# Changing a nanobody against a DinB family protein

The target is a DinB family protein from Mucilaginibacter.

Target sequence: MENIATQLTQTKTDLMASLNAIPENRFNDVPFAGSWTAGQVAEHLLKANNVDVLYADTDASKRTSNEKIQAISDIFLNFELKLVPPAQIIPSNNLQQKQDMISKLTGMFDKLINAANTLELNVICTSWVIPAFGPLTRLEFLWLYNAHTIRHTRQIQNIAVALPA

Starting nanobody, numbered sequentially along its chain: EVQLVESGGGVVQPGGSLRLSCAASGSLSNILQMAWYRQAPGKQRELVALILGPDMTGSADSVKGRFTISRVNAKDTVYLQMNSLRPEDTALYYCYMLDYGGGKLHEYWGQGTLVTVSS

Backbone model:
């Protein structure tokens, strides 16, 4: 079983490569009707991957730390599934600067990797309960953010292919 | 013992519509997910649509724009509105619910309701 910090490091690398593949002057271009821009996907990741929950209050876990990982993966790593996110994490229509978003996402991932390497993973993070999954352990939040980012990295790659030359 | 009871299946012509419903026969504690799966003869069971928590939804590409999943708030009932039905939608449709109660995840499956799309 691959260590979550190793997974997050690889996911960070792949995300940054996908963003760098989008030319700066196309970062806010809509690739096809109904799609987000690369800038909007980056903004969505910043809104949705709530790092603060990992560093907030916890309780002892009464279950295995990874019990919900398969349920999370069945949703976010099923790329045949089209998902409609909650309104609070839908990105704005603001123009995004590519290097600013890369900088912010790098900082976010460094905090995820730090949590993975330094904090007790077999605890319930109590400051936020995701209705779709119920209370999650710190490990499960880290995996959720990992899987969510893998999904959106694929979306950014598809945007790159769909953008006109 | 909780049982999921599907209804609304039947025979319909191509282009027609059906509405499937599913209700739990007992009390569930905290329903995290509700979904519809389908299985055509000789094929694997596949996810058609799901609701995650109160307001996050998803659907398979093969049914996007044609099928809509919904739930009645504060009830253990889920619906699948199927429009613009095609022969390839013919399958046994199963209701699924994921519940979190007593500190554990519990999966519940219905017995299935048959949808046949033929002229």
């Amino acid at each position: 079983m691959e260590n979550i910090a190793t997974q997050l490091t690889q996911t960070k690398t792949d995300l940054m490569a996908s963003l760098n593949a989008i030319p700066e002057n196309r970062f806010n271009d809509v690739p096809f009707a109904g799609s987000w821009t690369a800038g909007q996907v980056a903004e969505h990741l910043l809104k949705a991957n709530n790092v603060d929950v990992l560093y907030a209050d916890t309780d002892a876990s009464k279950r295995t730390s990874n019990e919900k990982i398969q349920a999370i993966s069945d949703i976010f790593l099923n790329f045949e599934l089209k998902l409609v996110p909650p309104a609070q994490i839908i990105p704005s229509n603001n123009l995004q600067q590519k290097q600013d978003m890369i900088s912010k996402l790098t900082g976010m991932f460094d905090k995820l990797i730090n949590a993975a390497n330094t904090l007790e993973l077999n605890v319930i993070c109590t400051s936020w309960v995701i209705p779709a999954f119920g209370p999650l352990t710190r490990l499960e939040f880290l995996w959720l953010y990992n899987a969510h980012t893998i999904r959106h990295t694929r979306q950014i790659q598809n945007i790159a292919v769909a953008l006109p030359a | 013992e909780v049982q999921l009871v599907e209804s609304g299946g039947g025979v319909v012509q191509p282009g027609g519509s059906l509405r499937l419903s599913c209700a739990a026969s007992g009390s569930l504690s905290n329903i995290l997910q509700m979904a519809w799966y389908r299985q055509a003869p000789g094929k694997q069971r596949e996810l058609v649509a799901l609701i995650l928590g109160p307001d996050m939804t998803g659907s398979a590409d093969s049914v996007k724009g044609r099928f809509t999943i919904s739930r009645v708030n504060a009830k253990d009932t889920v619906y699948l509105q199927m429009n613009s039905l095609r022969p390839e939608d013919t399958a046994l449709y199963y209701c699924y619910m994921l519940d979190y109660g007593g500190g554990k995840l519990h999966e519940y499956w219905g017995q299935g309701t048959l949808v046949t799309v033929s002229s």

All structures and binding outcomes here are computed predictions, not experimental observations.

1. Does Y100F, in the binder's CDR3, leave binding intact? Result: Yes, and it is predicted to improve it. Y100 rests on target P135, whereas F100 lies against target R63 and K68. Binder L105 also gains packing and a backbone hydrogen bond with target E67. Without its hydroxyl, the ring may settle more easily along the hydrocarbon stems of the two basic side chains. This variant becomes the parent, the design on which further changes are made.

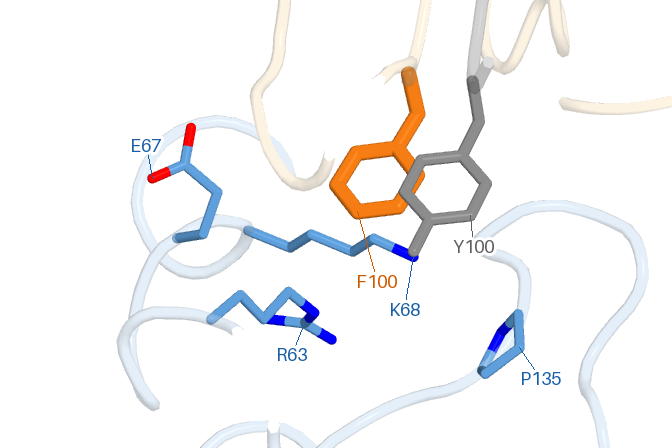
Y100F with target R63, E67, K68 and P135, showing the old side chain in gray, the new one in orange and target residues in blue. Only one of the repeated predictions is pictured each time, with dashes for its possible hydrogen bonds; the text counts only contacts that most of the models share.

2. Is it correct to say that Q33I + L105T outperforms the parent? Result: No, it is predicted to underperform by a wide margin. In CDR1, I33 packs against target I75, which Q33 only grazes. In CDR3, T105 keeps the backbone hydrogen bond to target E67 but trades leucine's packing for another hydrogen bond, while binder F100 picks up contact with E67. The added contacts do not explain the drop, and neither change can be blamed alone. The parent stays.

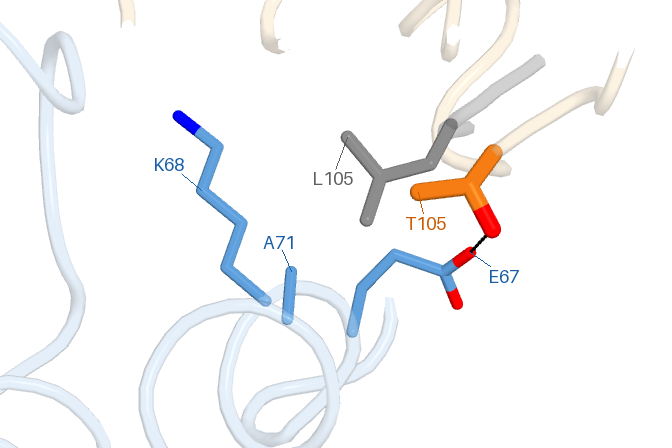
L105T with target E67, K68 and A71.

3. A quick check on L105S: gain, loss, or wash? Result: A predicted loss. Serine gives up both the packing and the backbone hydrogen bond with target E67 and only brushes target K68. Binder F100 also leaves target R63 and K68. New contacts elsewhere, from binder Q33 to the backbone of target A132 and from binder M56 to target F76 and P86, do not compensate. Leucine probably helps seat CDR3 against the target helix, and it is retained.

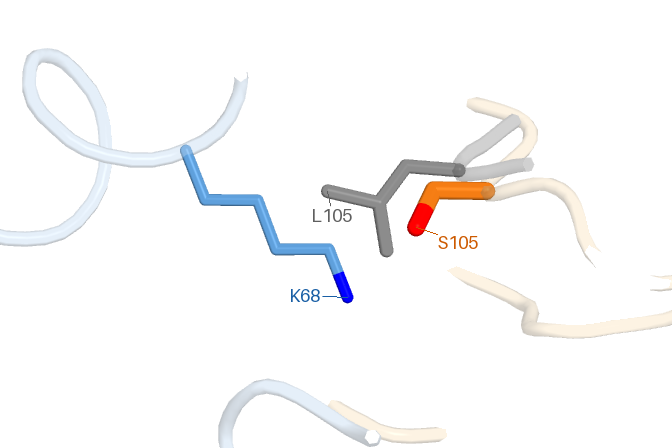
L105S near target K68, with the old binder laid onto the new pose.

4. Does L32F + L52V leave binding intact? Result: Yes, and predicted binding improves greatly. In CDR1, L32 touches target F133, while the larger F32 also reaches target K68 and A71. In CDR2, V52 keeps leucine's contacts with target I75 and A132 and adds F133. Binder M56 gains target F76 and A132, and binder K104 gains target E67. A larger side chain paired with a smaller one may fit this mostly nonpolar surface more closely, though their contributions cannot be separated. Both join Y100F in the new parent.

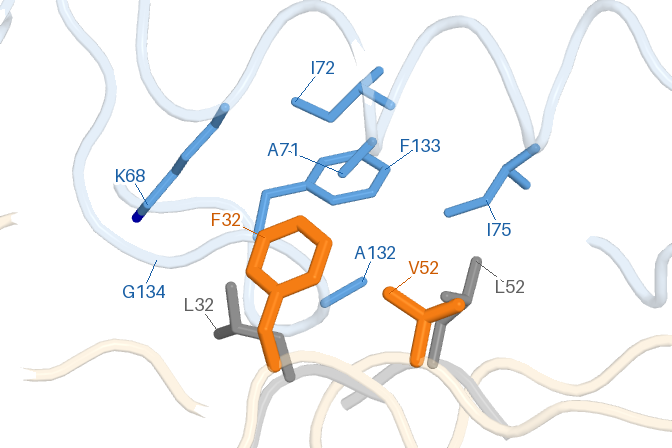
L32F + L52V with target K68, A71, I72, I75, A132, F133 and G134.

5. Is it fair to say that F100N + G103L outperforms this parent? Result: No, it is expected to bind far less well. The small, polar N100 loses the ring's packing against target R63 and K68. L103, like the glycine it replaces, hardly meets the target, and binder K104 loses its salt bridge to target E67. Removing the ring is a plausible cause, but replacing a flexible glycine could also disturb CDR3. Neither change is kept.

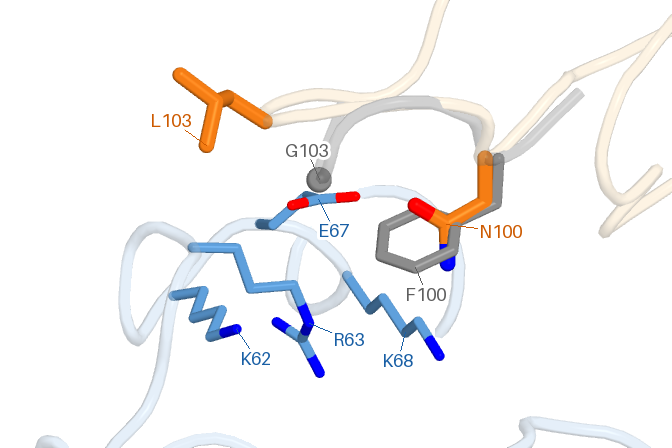
F100N + G103L with target K62, R63, E67 and K68.

6. Is V52L + G58D, both in CDR2, a gain, a loss, or a wash? Result: A large predicted loss. In the parent, V52 sits against target I75, A132 and F133, and G58 lies just within reach of target L81, K82 and L83. The variant cannot be placed reliably on the target, so its contacts are unknown. Earlier designs accommodate L52, which casts suspicion on the aspartate, although those designs lack F32. The parent is unchanged.

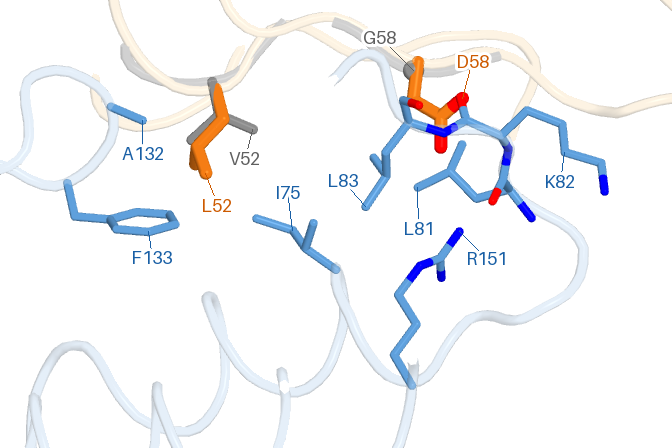
V52L + G58D laid onto the parent's pose, with target I75, L81, K82, L83, A132 and F133.

7. Does G58A leave binding intact? Result: No, it is predicted to impair binding severely. A single added methyl group near target L81, K82 and L83 leaves no dependable bound arrangement. In the parent, the flanking binder residues T57 and S59 form backbone hydrogen bonds with target V84 and K82. Glycine may provide the room or the backbone shape that this pairing needs, so a residue with little contact of its own can still matter. G58 stays.

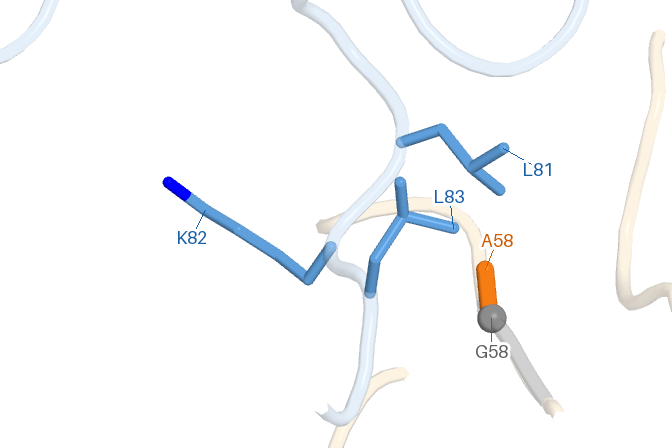
G58A laid onto the parent's pose, beside target L81, K82 and L83.

8. Is it correct that G58D + G103L binds better than the parent? Result: No, its computed binding is far worse. Where the glycines make only glancing contact, D58 now meets target V84 and L103 meets target E67. However, the binder sits differently on the target, so these are not simple additions to the parent's interface. The outcome fits a need for glycine at position 58, although G103L may contribute. Both changes are dropped.

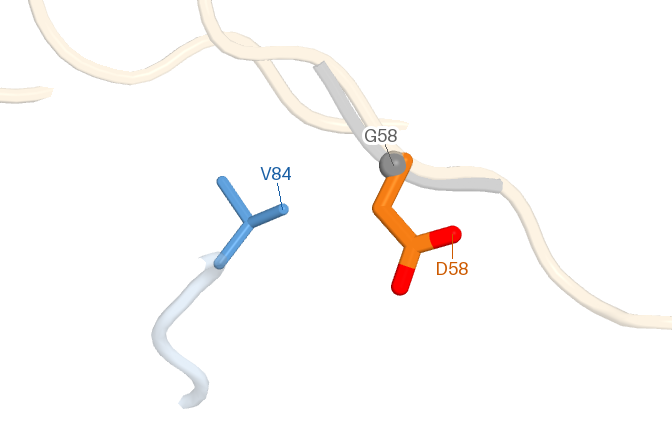
G58D with target V84, with the old binder laid onto the new pose.

9. A quick check on L98Y, in CDR3: gain, loss, or wash? Result: A heavy loss in modelled binding. L98 only skims target A71, yet with tyrosine there the complex has no trustworthy predicted arrangement. The contacts do not explain this. The bulkier ring might crowd the interface or alter how the loop is supported. The parent keeps L98.

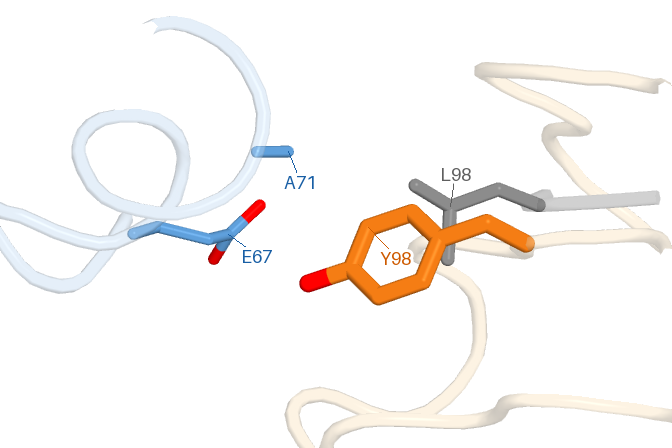
L98Y with target E67 and A71.

10. Is binding preserved with M56N, in CDR2? Result: No, it is predicted to weaken sharply. M56 nestles against target F76, L83 and A132, touching a helix, a strand and a loop at once. With asparagine, the binder's placement becomes uncertain. A short polar amide is probably a poor substitute for a long, flexible side chain in this hydrophobic patch, and M56 remains.

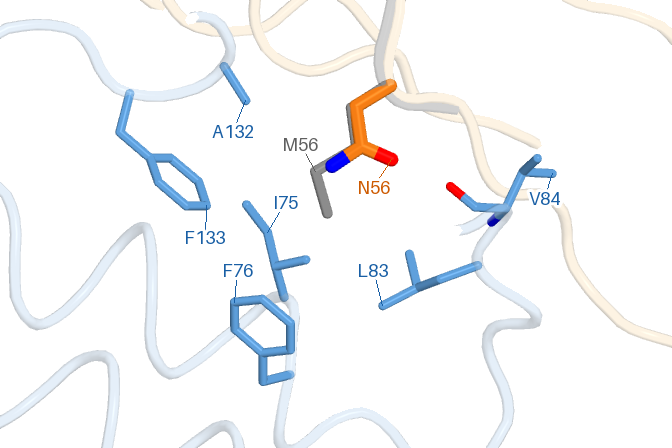
M56N laid onto the parent's pose, with target I75, F76, L83, V84, A132 and F133.

11. Can F100I + L105P be said to outperform the parent? Result: No, it is predicted to fall far short. I100 touches target E67 in place of R63 and K68. P105 loses the packing and backbone hydrogen bond with target E67, perhaps because proline restricts the backbone and has no amide hydrogen. Farther away, binder F32 loses target K68, binder M56 loses target F76, and binder D61 loses its salt bridge to target K82. The effect thus spreads beyond CDR3, but cannot be assigned to either change. Neither is carried forward.

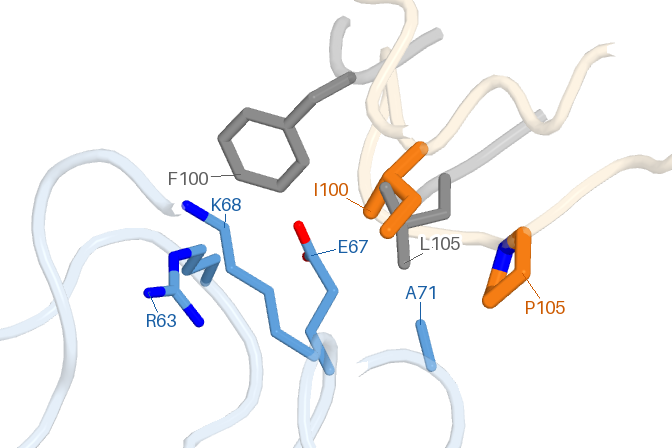
F100I + L105P with target R63, E67, K68 and A71.

12. Gain, loss, or wash for L50F, in CDR2? Result: A large computed loss. L50 lies against target L81, while the F50 variant has no reliable position on the target. Both side chains are hydrophobic, so size or shape is the likely problem: a rigid ring may not fit beside the target strand. L50 is retained.

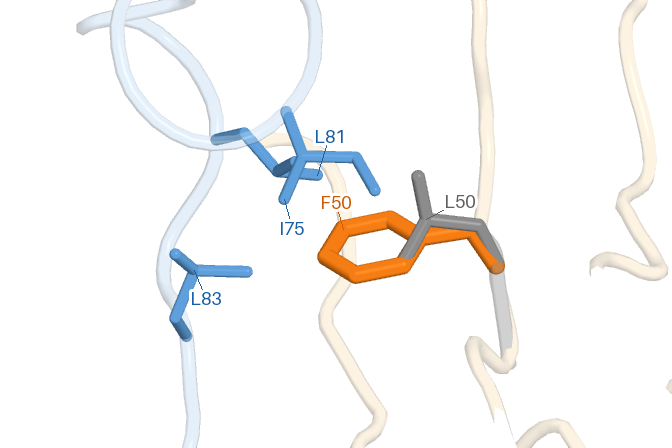
L50F laid onto the parent's pose, with target I75, L81 and L83.

13. Does V52F leave binding intact? Result: No, it is expected to impair it. F52 contacts target I75, A132 and F133 just as valine does, and binder F32 even gains target I72. Contacts alone therefore do not account for the decline. Compact valine may fill this space with less strain than a ring, and it stays in the parent.

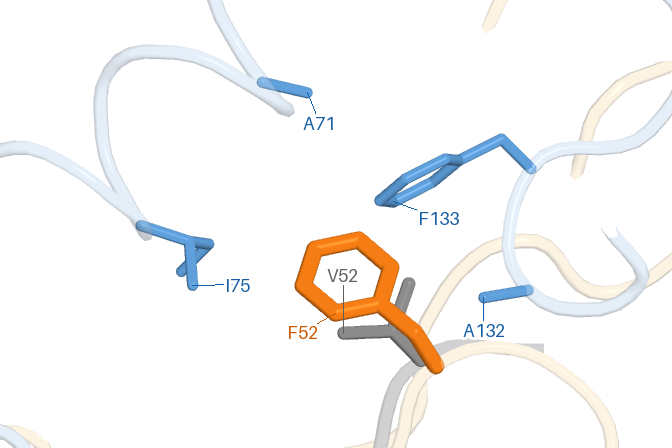
V52F with target A71, I75, A132 and F133.

14. Is it true that F100L outperforms the parent? Result: No, its predicted binding is much poorer. L100 touches target F133 instead of lying along target R63 and K68. Since this change is made alone, it suggests that hydrophobicity is not enough at position 100, and that engaging the target's basic patch matters. The parent keeps F100.

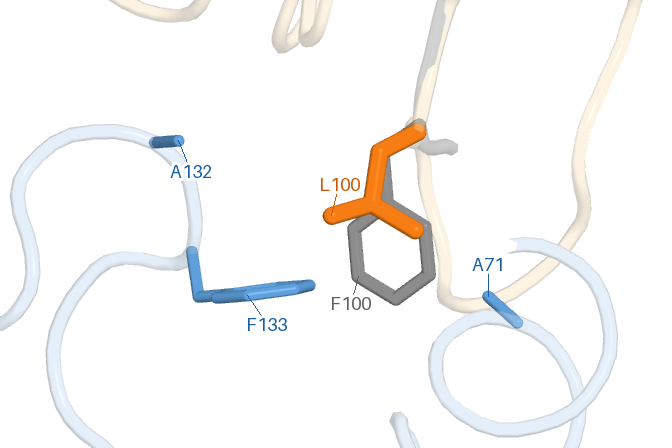
F100L with target A71, A132 and F133, with the old binder laid onto the new pose.

15. A quick check on F100E: gain, loss, or wash? Result: A predicted wash. Glutamate replaces the ring's packing against target R63 and K68 with a salt bridge to K68, while binder L105 loses its packing against target E67. Charge pairing appears to make up for the lost contacts. A lysine can be engaged through either its nonpolar stem or its charged tip, which may explain why such different residues perform alike. The parent stands.

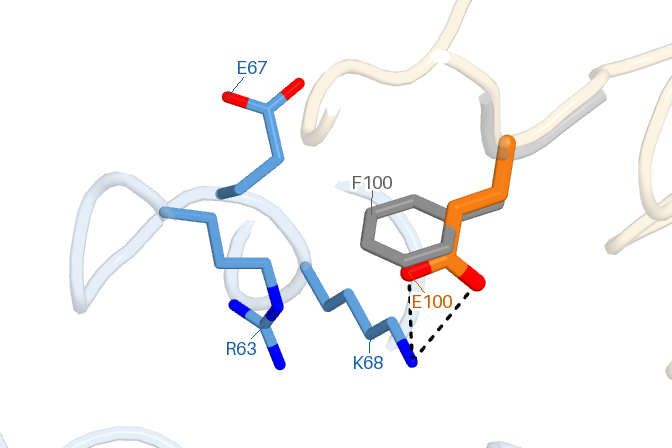
F100E with target R63, E67 and K68.

The best design overall is variant 4, which carries L32F + L52V + Y100F. It is predicted to bind far better than the starting nanobody, and its interface is modelled with confidence.

Final sequence: EVQLVESGGGVVQPGGSLRLSCAASGSLSNIFQMAWYRQAPGKQRELVALIVGPDMTGSADSVKGRFTISRVNAKDTVYLQMNSLRPEDTALYYCYMLDFGGGKLHEYWGQGTLVTVSS

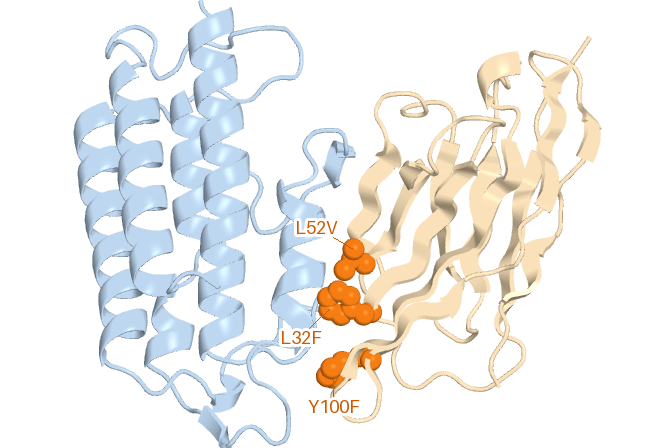
The whole final complex, with the target in pale blue, the binder in pale orange and the side chains of L32F + L52V + Y100F as orange spheres.

The predictions favor a closely fitted hydrophobic center. Binder F32 and V52, beneficial as a pair, together cover target K68, A71, I75, A132 and F133, while the flexible binder M56 spans target F76, L83 and A132. Beside this center, binder T57, S59 and D61 make backbone hydrogen bonds with target V84, K82 and E80, and D61 adds a salt bridge to K82. This stretch does best with glycine at binder position 58 and with leucine at 50, which joins binder L47 against target L81.

In CDR3, the predictions favor a residue at position 100 that engages target K68, either phenylalanine by packing or glutamate by charge, with binder K104 and L105 holding target E67. They argue against a side chain at binder position 58, aromatic bulk at 50, 52 or 98, a short polar residue at 56 or 105, and leucine at 100.